Researcher: The target is a putative nuclease with a TOPRIM domain from Armatimonas, possibly just one domain of it: MNATQTRRFQDLHLRHVQGEVLSADDFAFYQTTLAELDAQELSEVRAHQGGVELRIQELEAELSRLQERGSQLREQLSQLRQAPQVHTA

The starting binder is a nanobody, numbered sequentially along its chain: QVQLVESGGGLVQSGDSLRLSCTASGRTFGIRIMGWYRQAPGKRRELVADIIGSSITVYADSVKGRFTISRDNTKDTVYLQMNSLKPEDTAVYYCNARLGLSPTGYWGKGTQVTVSS

Predicted structure:
Amino acid sequence: MNATQTRRFQDLHLRHVQGEVLSADDFAFYQTTLAELDAQELSEVRAHQGGVELRIQELEAELSRLQERGSQLREQLSQLRQAPQVHTA
Amino acid sequence: QVQLVESGGGLVQSGDSLRLSCTASGRTFGIRIMGWYRQAPGKRRELVADIIGSSITVYADSVKGRFTISRDNTKDTVYLQMNSLKPEDTAVYYCNARLGLSPTGYWGKGTQVTVSS
Repeated sequence: MNATQTRRFQDLHLRHVQGEVLSADDFAFYQTTLAELDAQELSEVRAHQGGVELRIQELEAELSRLQERGSQLREQLSQLRQAPQVHTA
Repeated sequence: QVQLVESGGGLVQSGDSLRLSCTASGRTFGIRIMGWYRQAPGKRRELVADIIGSSITVYADSVKGRFTISRDNTKDTVYLQMNSLKPEDTAVYYCNARLGLSPTGYWGKGTQVTVSS
């Protein structure tokens, strides 16, 4: 972010936290810039922590997937246990 | 969650300096914005200074040139250097921290700064 963009962001941040309603163009720039800074900061934190936080997020996502799959399998098993059986000799 | 502990407040004379510090502890991953707000009796709480990331700083006009916000290399501690203090700076100063994508902020309990004339 160049010096002009930084000064604009600083001005908009101050006005926003003081309660000013920003124009649509100013608010879009403010939100986009904040999101870019947040993404850069998060990347730096992850690099600093040696990837631990990234690994935690990956494991939490996989746990969620496995929990959903487990629920689906339990429902399937329940349906099979309730189903009438046909014996053939 | 996140706990914020302020220190450095006190009673000083007009023209004196104080340095406030605020340390964040707990789940501090992703703290994006740290800063200081202040509230004088009977007035709304107002921004004093914010630091975004490690280097972008924003100041209220009333403190520009007198106050300096900074953040240490670990990003868990923020400082407010307050120079040339005036009676109008008398307030409870609150530390504030916001996580990256979260709209929810954390607040300290505040530290009293009193500037006598």

Modeller: All structures and binding effects here are computational inferences, not observations.

Researcher: Describe the predicted binding consequence of S102T.

Modeller: None. Neither serine nor threonine makes steady contact with the target from this CDR3 position, so the extra methyl group has nothing obvious to offer.

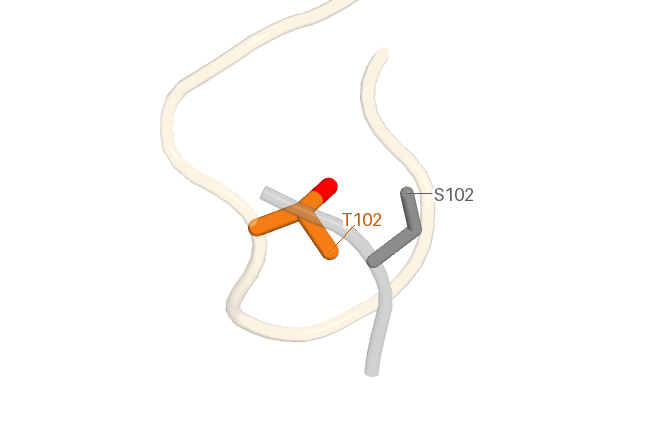
S102T, with the old binder overlaid on the new pose and no target residue near enough to draw; close-ups show old side chains in gray, new ones in orange and target residues in blue. The close-ups each come from a single predicted structure, whose polar contacts are dashed; the discussion ignores those that don't recur across predictions.

Researcher: After R32K/T57S, does the binder attach better?

Modeller: No, it is predicted to attach about as before. In CDR1, R32 packs against target D38 and E41 and forms a salt bridge with D38. Lysine still touches D38 but bridges to E41, keeping a positive charge at this acidic patch. In CDR2, position 57 hydrogen-bonds to target Q10 through its backbone, which serine does too.

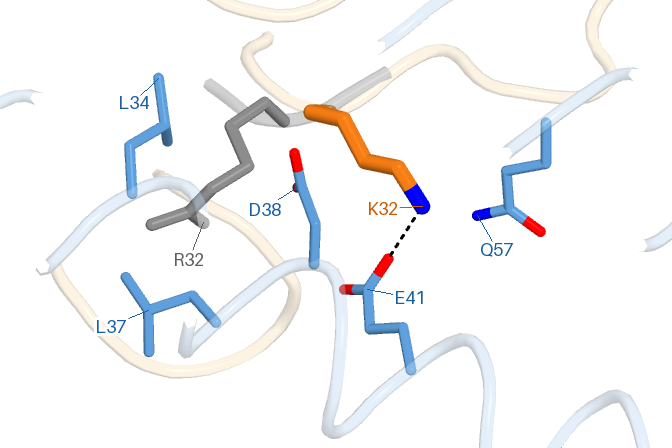
R32K with target L34, L37, D38, E41 and Q57.

Researcher: For T57N, which way does binding move?

Modeller: Neither way, in the predictions. Asparagine keeps the backbone hydrogen bond to target Q10, which is probably why the choice of side chain matters little.

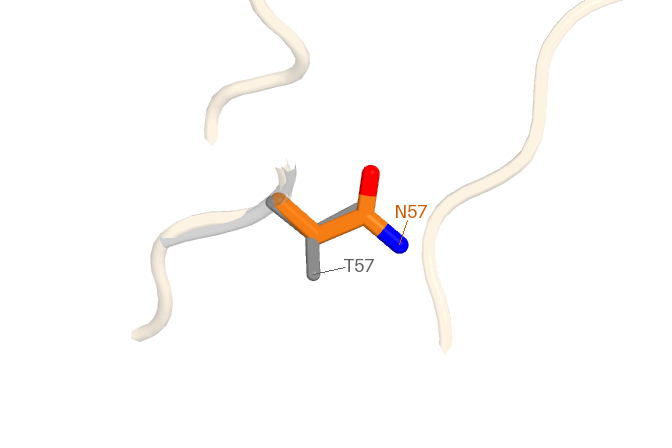
T57N, with the old binder overlaid on the new pose and no target residue in range.

Researcher: Rank D50S/V58T against the best design so far.

Modeller: The best so far, still the starting design, is predicted to bind far more strongly. Its CDR2 uses D50 to hydrogen-bond with target H13, and V58 to rest against target Q10, H13 and L14. The candidate cannot be placed reliably on the target. Serine may fall short of the histidine, and threonine puts a hydroxyl where a methyl was packing; either could be responsible.

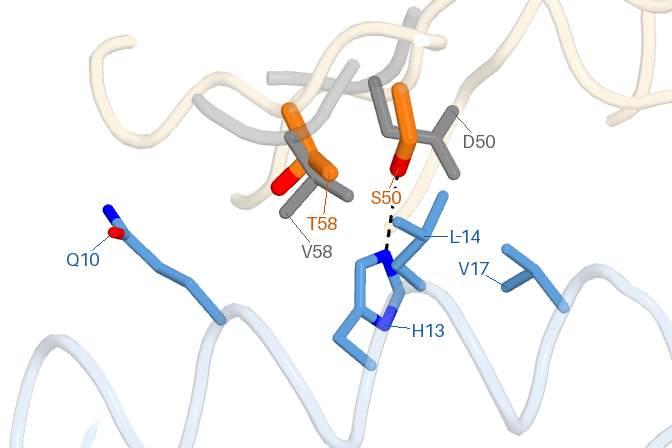
D50S/V58T with target Q10, H13, L14 and V17.

Researcher: What would you expect from S54R/V58I?

Modeller: Weaker binding, most likely. In CDR2, S54 only grazes target E41, whereas arginine forms a salt bridge with target E44. Isoleucine at 58 touches the same residues as valine. Its extra bulk may fit less well, but the contacts do not explain the decline.

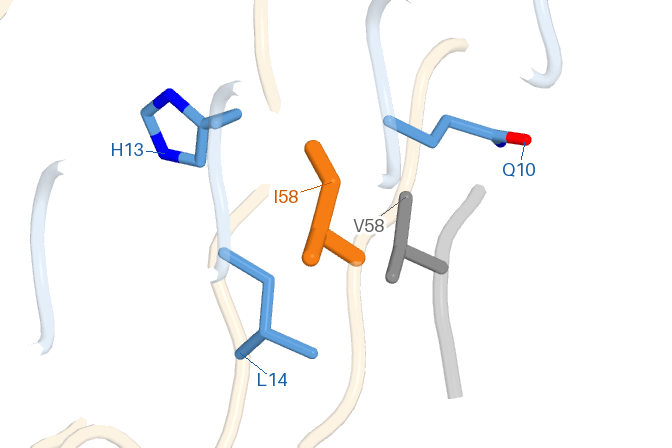
V58I with target Q10, H13 and L14.

Researcher: Does D50Y/V58I outperform the best design so far?

Modeller: No, it is predicted to do far worse, and no dependable binding arrangement emerges. Tyrosine replaces the small, charged partner of target H13 with a large ring. V58I also appeared in the previous, milder decline, which casts suspicion on D50Y without isolating it.

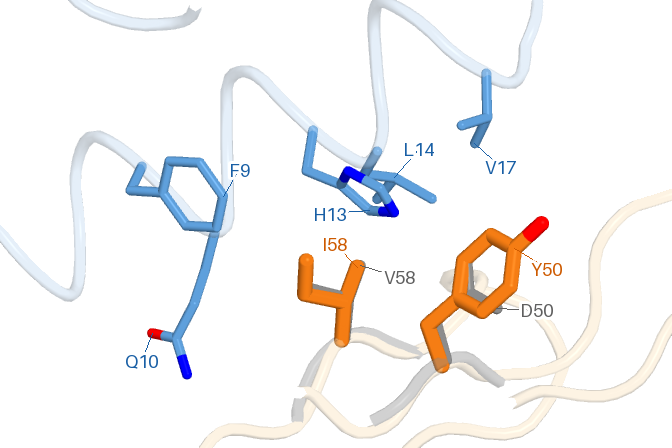
D50Y/V58I overlaid on the earlier design's pose, with target F9, Q10, H13, L14 and V17.

Researcher: In brief, what is the predicted effect of D50I/G53H?

Modeller: A steep decline, with the binder's placement again uncertain. Isoleucine's side chain cannot hydrogen-bond to target H13, and histidine adds a ring in CDR2 where glycine just brushed target E41. All three replacements of D50 have fared very badly, so the aspartate seems important, although each came with a second mutation.

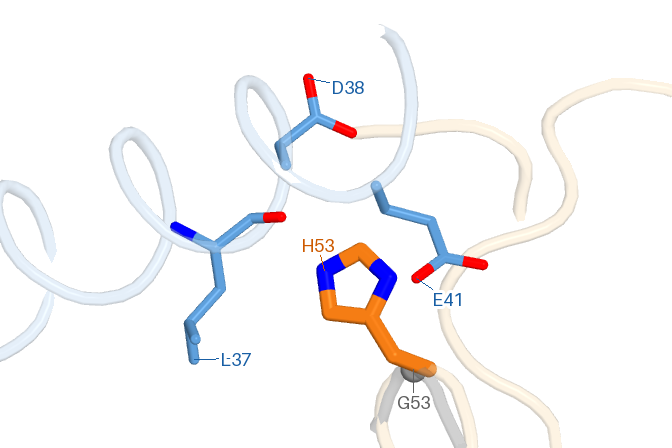
G53H overlaid on the earlier design's pose, with target L37, D38 and E41.

Researcher: Does R32N/I33F make the binder attach better?

Modeller: No, modelled binding stays about the same. Asparagine trades the salt bridge to target D38 for a hydrogen bond and gives up the packing on D38 and E41. Next door in CDR1, phenylalanine settles against target H13 and L34, which isoleucine hardly reached. The gain and loss may cancel, or both may be minor.

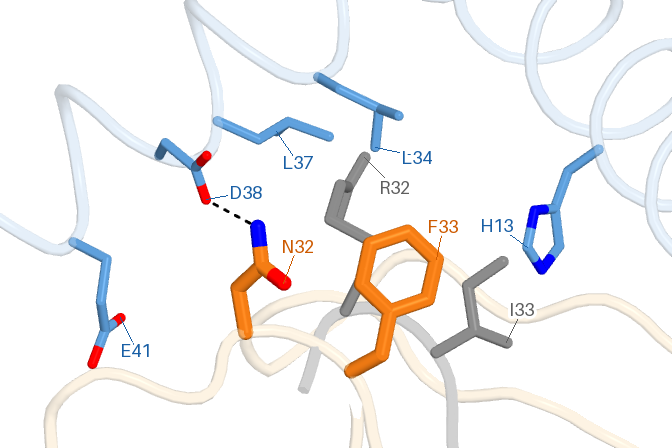
R32N/I33F with target H13, L34, L37, D38 and E41.

Researcher: In which direction does I52T move binding?

Modeller: Sharply downward, the predictions say. I52, in CDR2, lies against the rings of target F9 and H13, and with threonine there is no convincing pose. This mutation comes alone, so the loss belongs to position 52. A shorter, more polar side chain probably covers those rings too poorly.

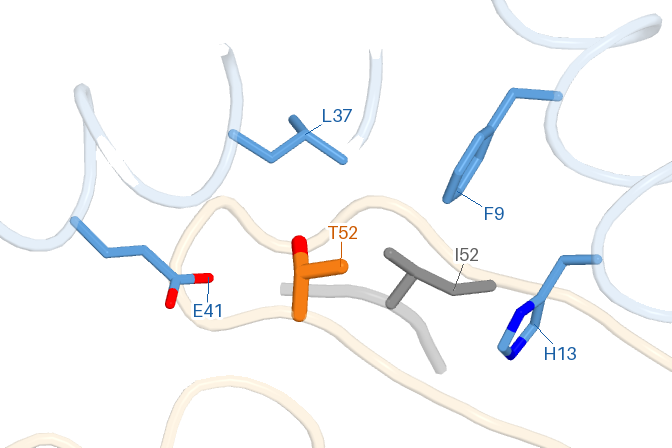
I52T with target F9, H13, L37 and E41.

Researcher: Which binds more strongly, G53R/S54K or the best design so far?

Modeller: The candidate is predicted to be stronger and becomes the best design so far. Glycine and serine only skimmed target E41. Now R53 forms salt bridges with target D38 and E41 while packing against L37 and E41, and K54 pairs with target E44. Long, positive side chains plausibly suit this row of acids along the helix. Neither earns the credit alone, and a bridge to E44 was not enough in S54R/V58I.

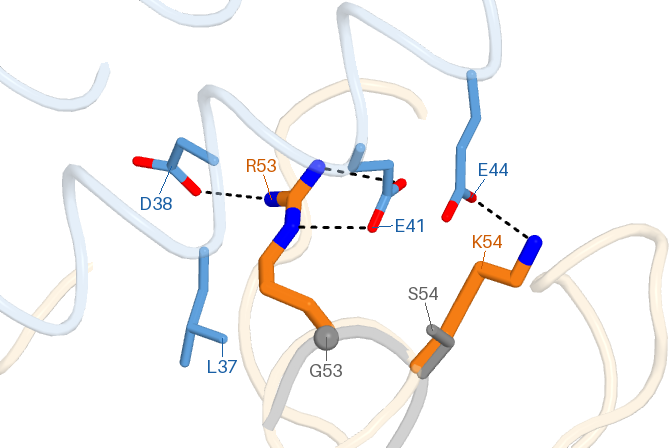
G53R/S54K, with the old binder overlaid on the new pose, beside target L37, D38, E41 and E44.

Researcher: What should we expect if I56F/G100L is added?

Modeller: Expect weaker binding. In CDR2, phenylalanine keeps I56's contacts with target F9 and L37 and adds M1, T6 and Q10. In CDR3, leucine reaches target L34 and D38, where glycine had no steady contact. Elsewhere, binder L47 gains target L14 and binder I52 gains target L34. However, I52 loses target H13, R53 loses target L37, and binder L101 loses target Y30. The added bulk may disturb contacts worth more than those it creates.

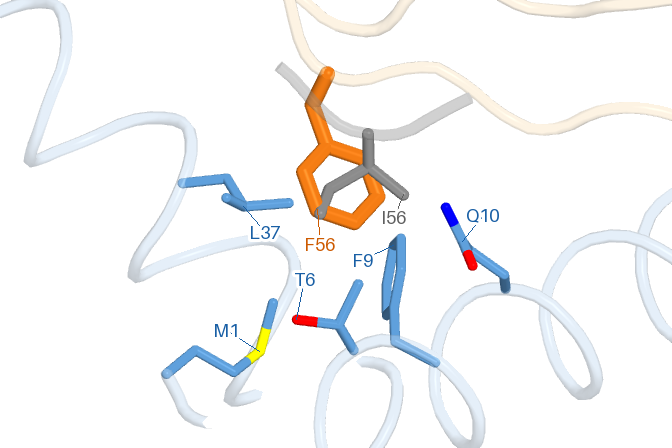
I56F with target M1, T6, F9, Q10 and L37.

Researcher: Does L99D/S102T outperform the best design so far?

Modeller: Yes, it is predicted to, and both mutations are carried forward. Neither CDR3 position touches the target steadily before or after, and binder L101 loses its packing on target Y30, so the contacts do not explain the gain. S102T alone was neutral in the starting design, which hints at L99D, perhaps acting through loop shape, but the background has since changed.

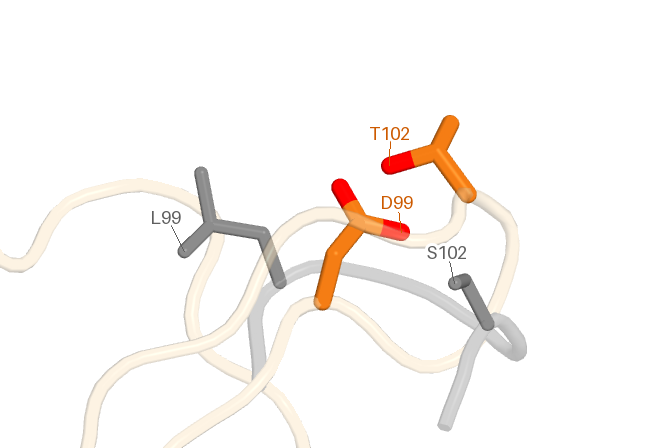
L99D/S102T, with the old binder overlaid on the new pose and no target residue in range.

Researcher: Sum up the predicted effect of V58Y.

Modeller: A large decline. Valine fits against target Q10, H13 and L14, while tyrosine retains only L14. Binder L47, in the framework, also loses target V17, and the bridge from K54 to target E44 disappears. The ring appears too large for this spot, with effects across the interface.

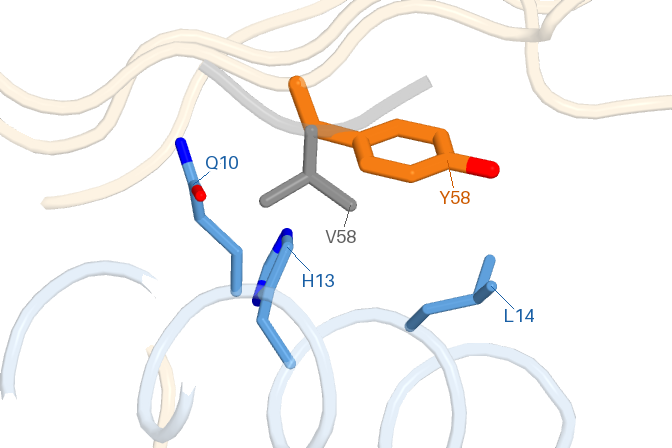
V58Y with target Q10, H13 and L14.

Researcher: After P103E, does the binder attach better?

Modeller: Yes, it is predicted to, making this the best design so far. Neither proline nor glutamate has steady target contact at this CDR3 position. Nearby L101, however, leaves target L34 and settles against H13, H16 and Y30. Meanwhile R32 stops packing on target D38, and R53 on target E41. Removing the rigid proline may let the loop seat its leucine better.

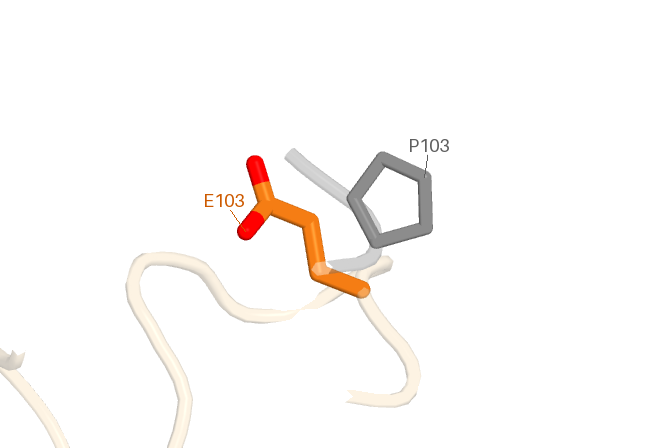
P103E, with no target residue near enough to draw.

Researcher: Which way does I52T/K54S take binding?

Modeller: Far downward in the predictions, and the binder shifts on the target. T52 keeps target F9 but loses H13. Serine gives up lysine's packing on target E41 and its bridge to E44, only brushing L37 and E41. R53 loses target L37 and its bridge to E41, and L101 loses target H13. New packing by binder R32, I33 and R53 evidently does not compensate. I52T was very damaging alone, so the cost of K54S is unclear.

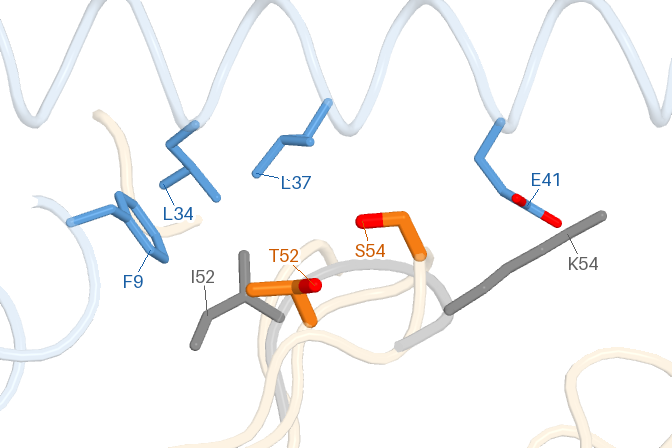
I52T/K54S, with the old binder overlaid on the new pose, beside target F9, L34, L37 and E41.

Researcher: Rank I33L/Y59I against the best design so far.

Modeller: The best so far is predicted to bind more strongly. Leucine at 33 rests on target H13 as isoleucine does, and position 59 in CDR2 hardly meets target L14 with either side chain. The contacts offer no explanation, and either mutation could be at fault.

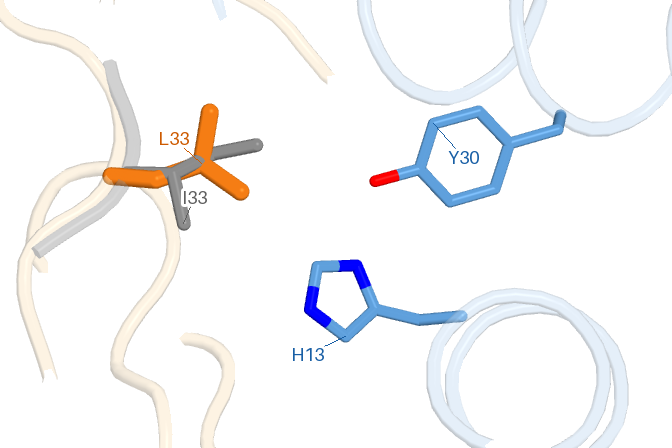
I33L with target H13 and Y30.

Researcher: Which design is best overall?

Modeller: The one carrying G53R/S54K/L99D/S102T/P103E. It is predicted to bind far better than the starting design, with a confidently modelled interface.

Its sequence is: QVQLVESGGGLVQSGDSLRLSCTASGRTFGIRIMGWYRQAPGKRRELVADIIRKSITVYADSVKGRFTISRDNTKDTVYLQMNSLKPEDTAVYYCNARDGLTETGYWGKGTQVTVSS

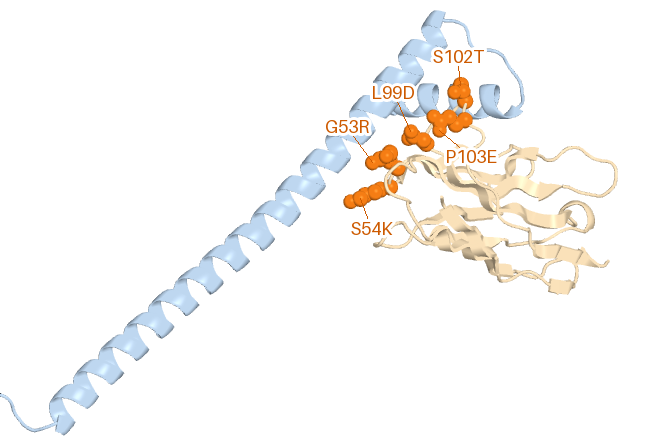
The whole final complex, with the target pale blue, the binder pale orange and side chains that differ from the start as orange spheres.

Researcher: What does this target want from a binder?

Modeller: The predictions favor a close fit around target H13 and its helical neighbors F9, Q10 and L14. Binder D50 supplies a hydrogen bond, while I52 and V58 provide compact hydrophobic packing, supported by I33 and I56. Framework Y37 and L47 cover target V17. Position 57 works through its backbone and tolerates threonine, serine or asparagine.

Opposite target D38, E41 and E44, they favor long, positive side chains: R53 and K54 together, alongside the more replaceable R32. In CDR3, they favor L101 against target H13, H16 and Y30 and T102 against target F27, with D99 and E103 apparently helping indirectly.

They argue against threonine at 52, tyrosine at 58 and, less conclusively, replacing D50 or adding bulk at 56 and 100 together. Extra contacts are a poor guide when they come at the expense of the fit around target H13.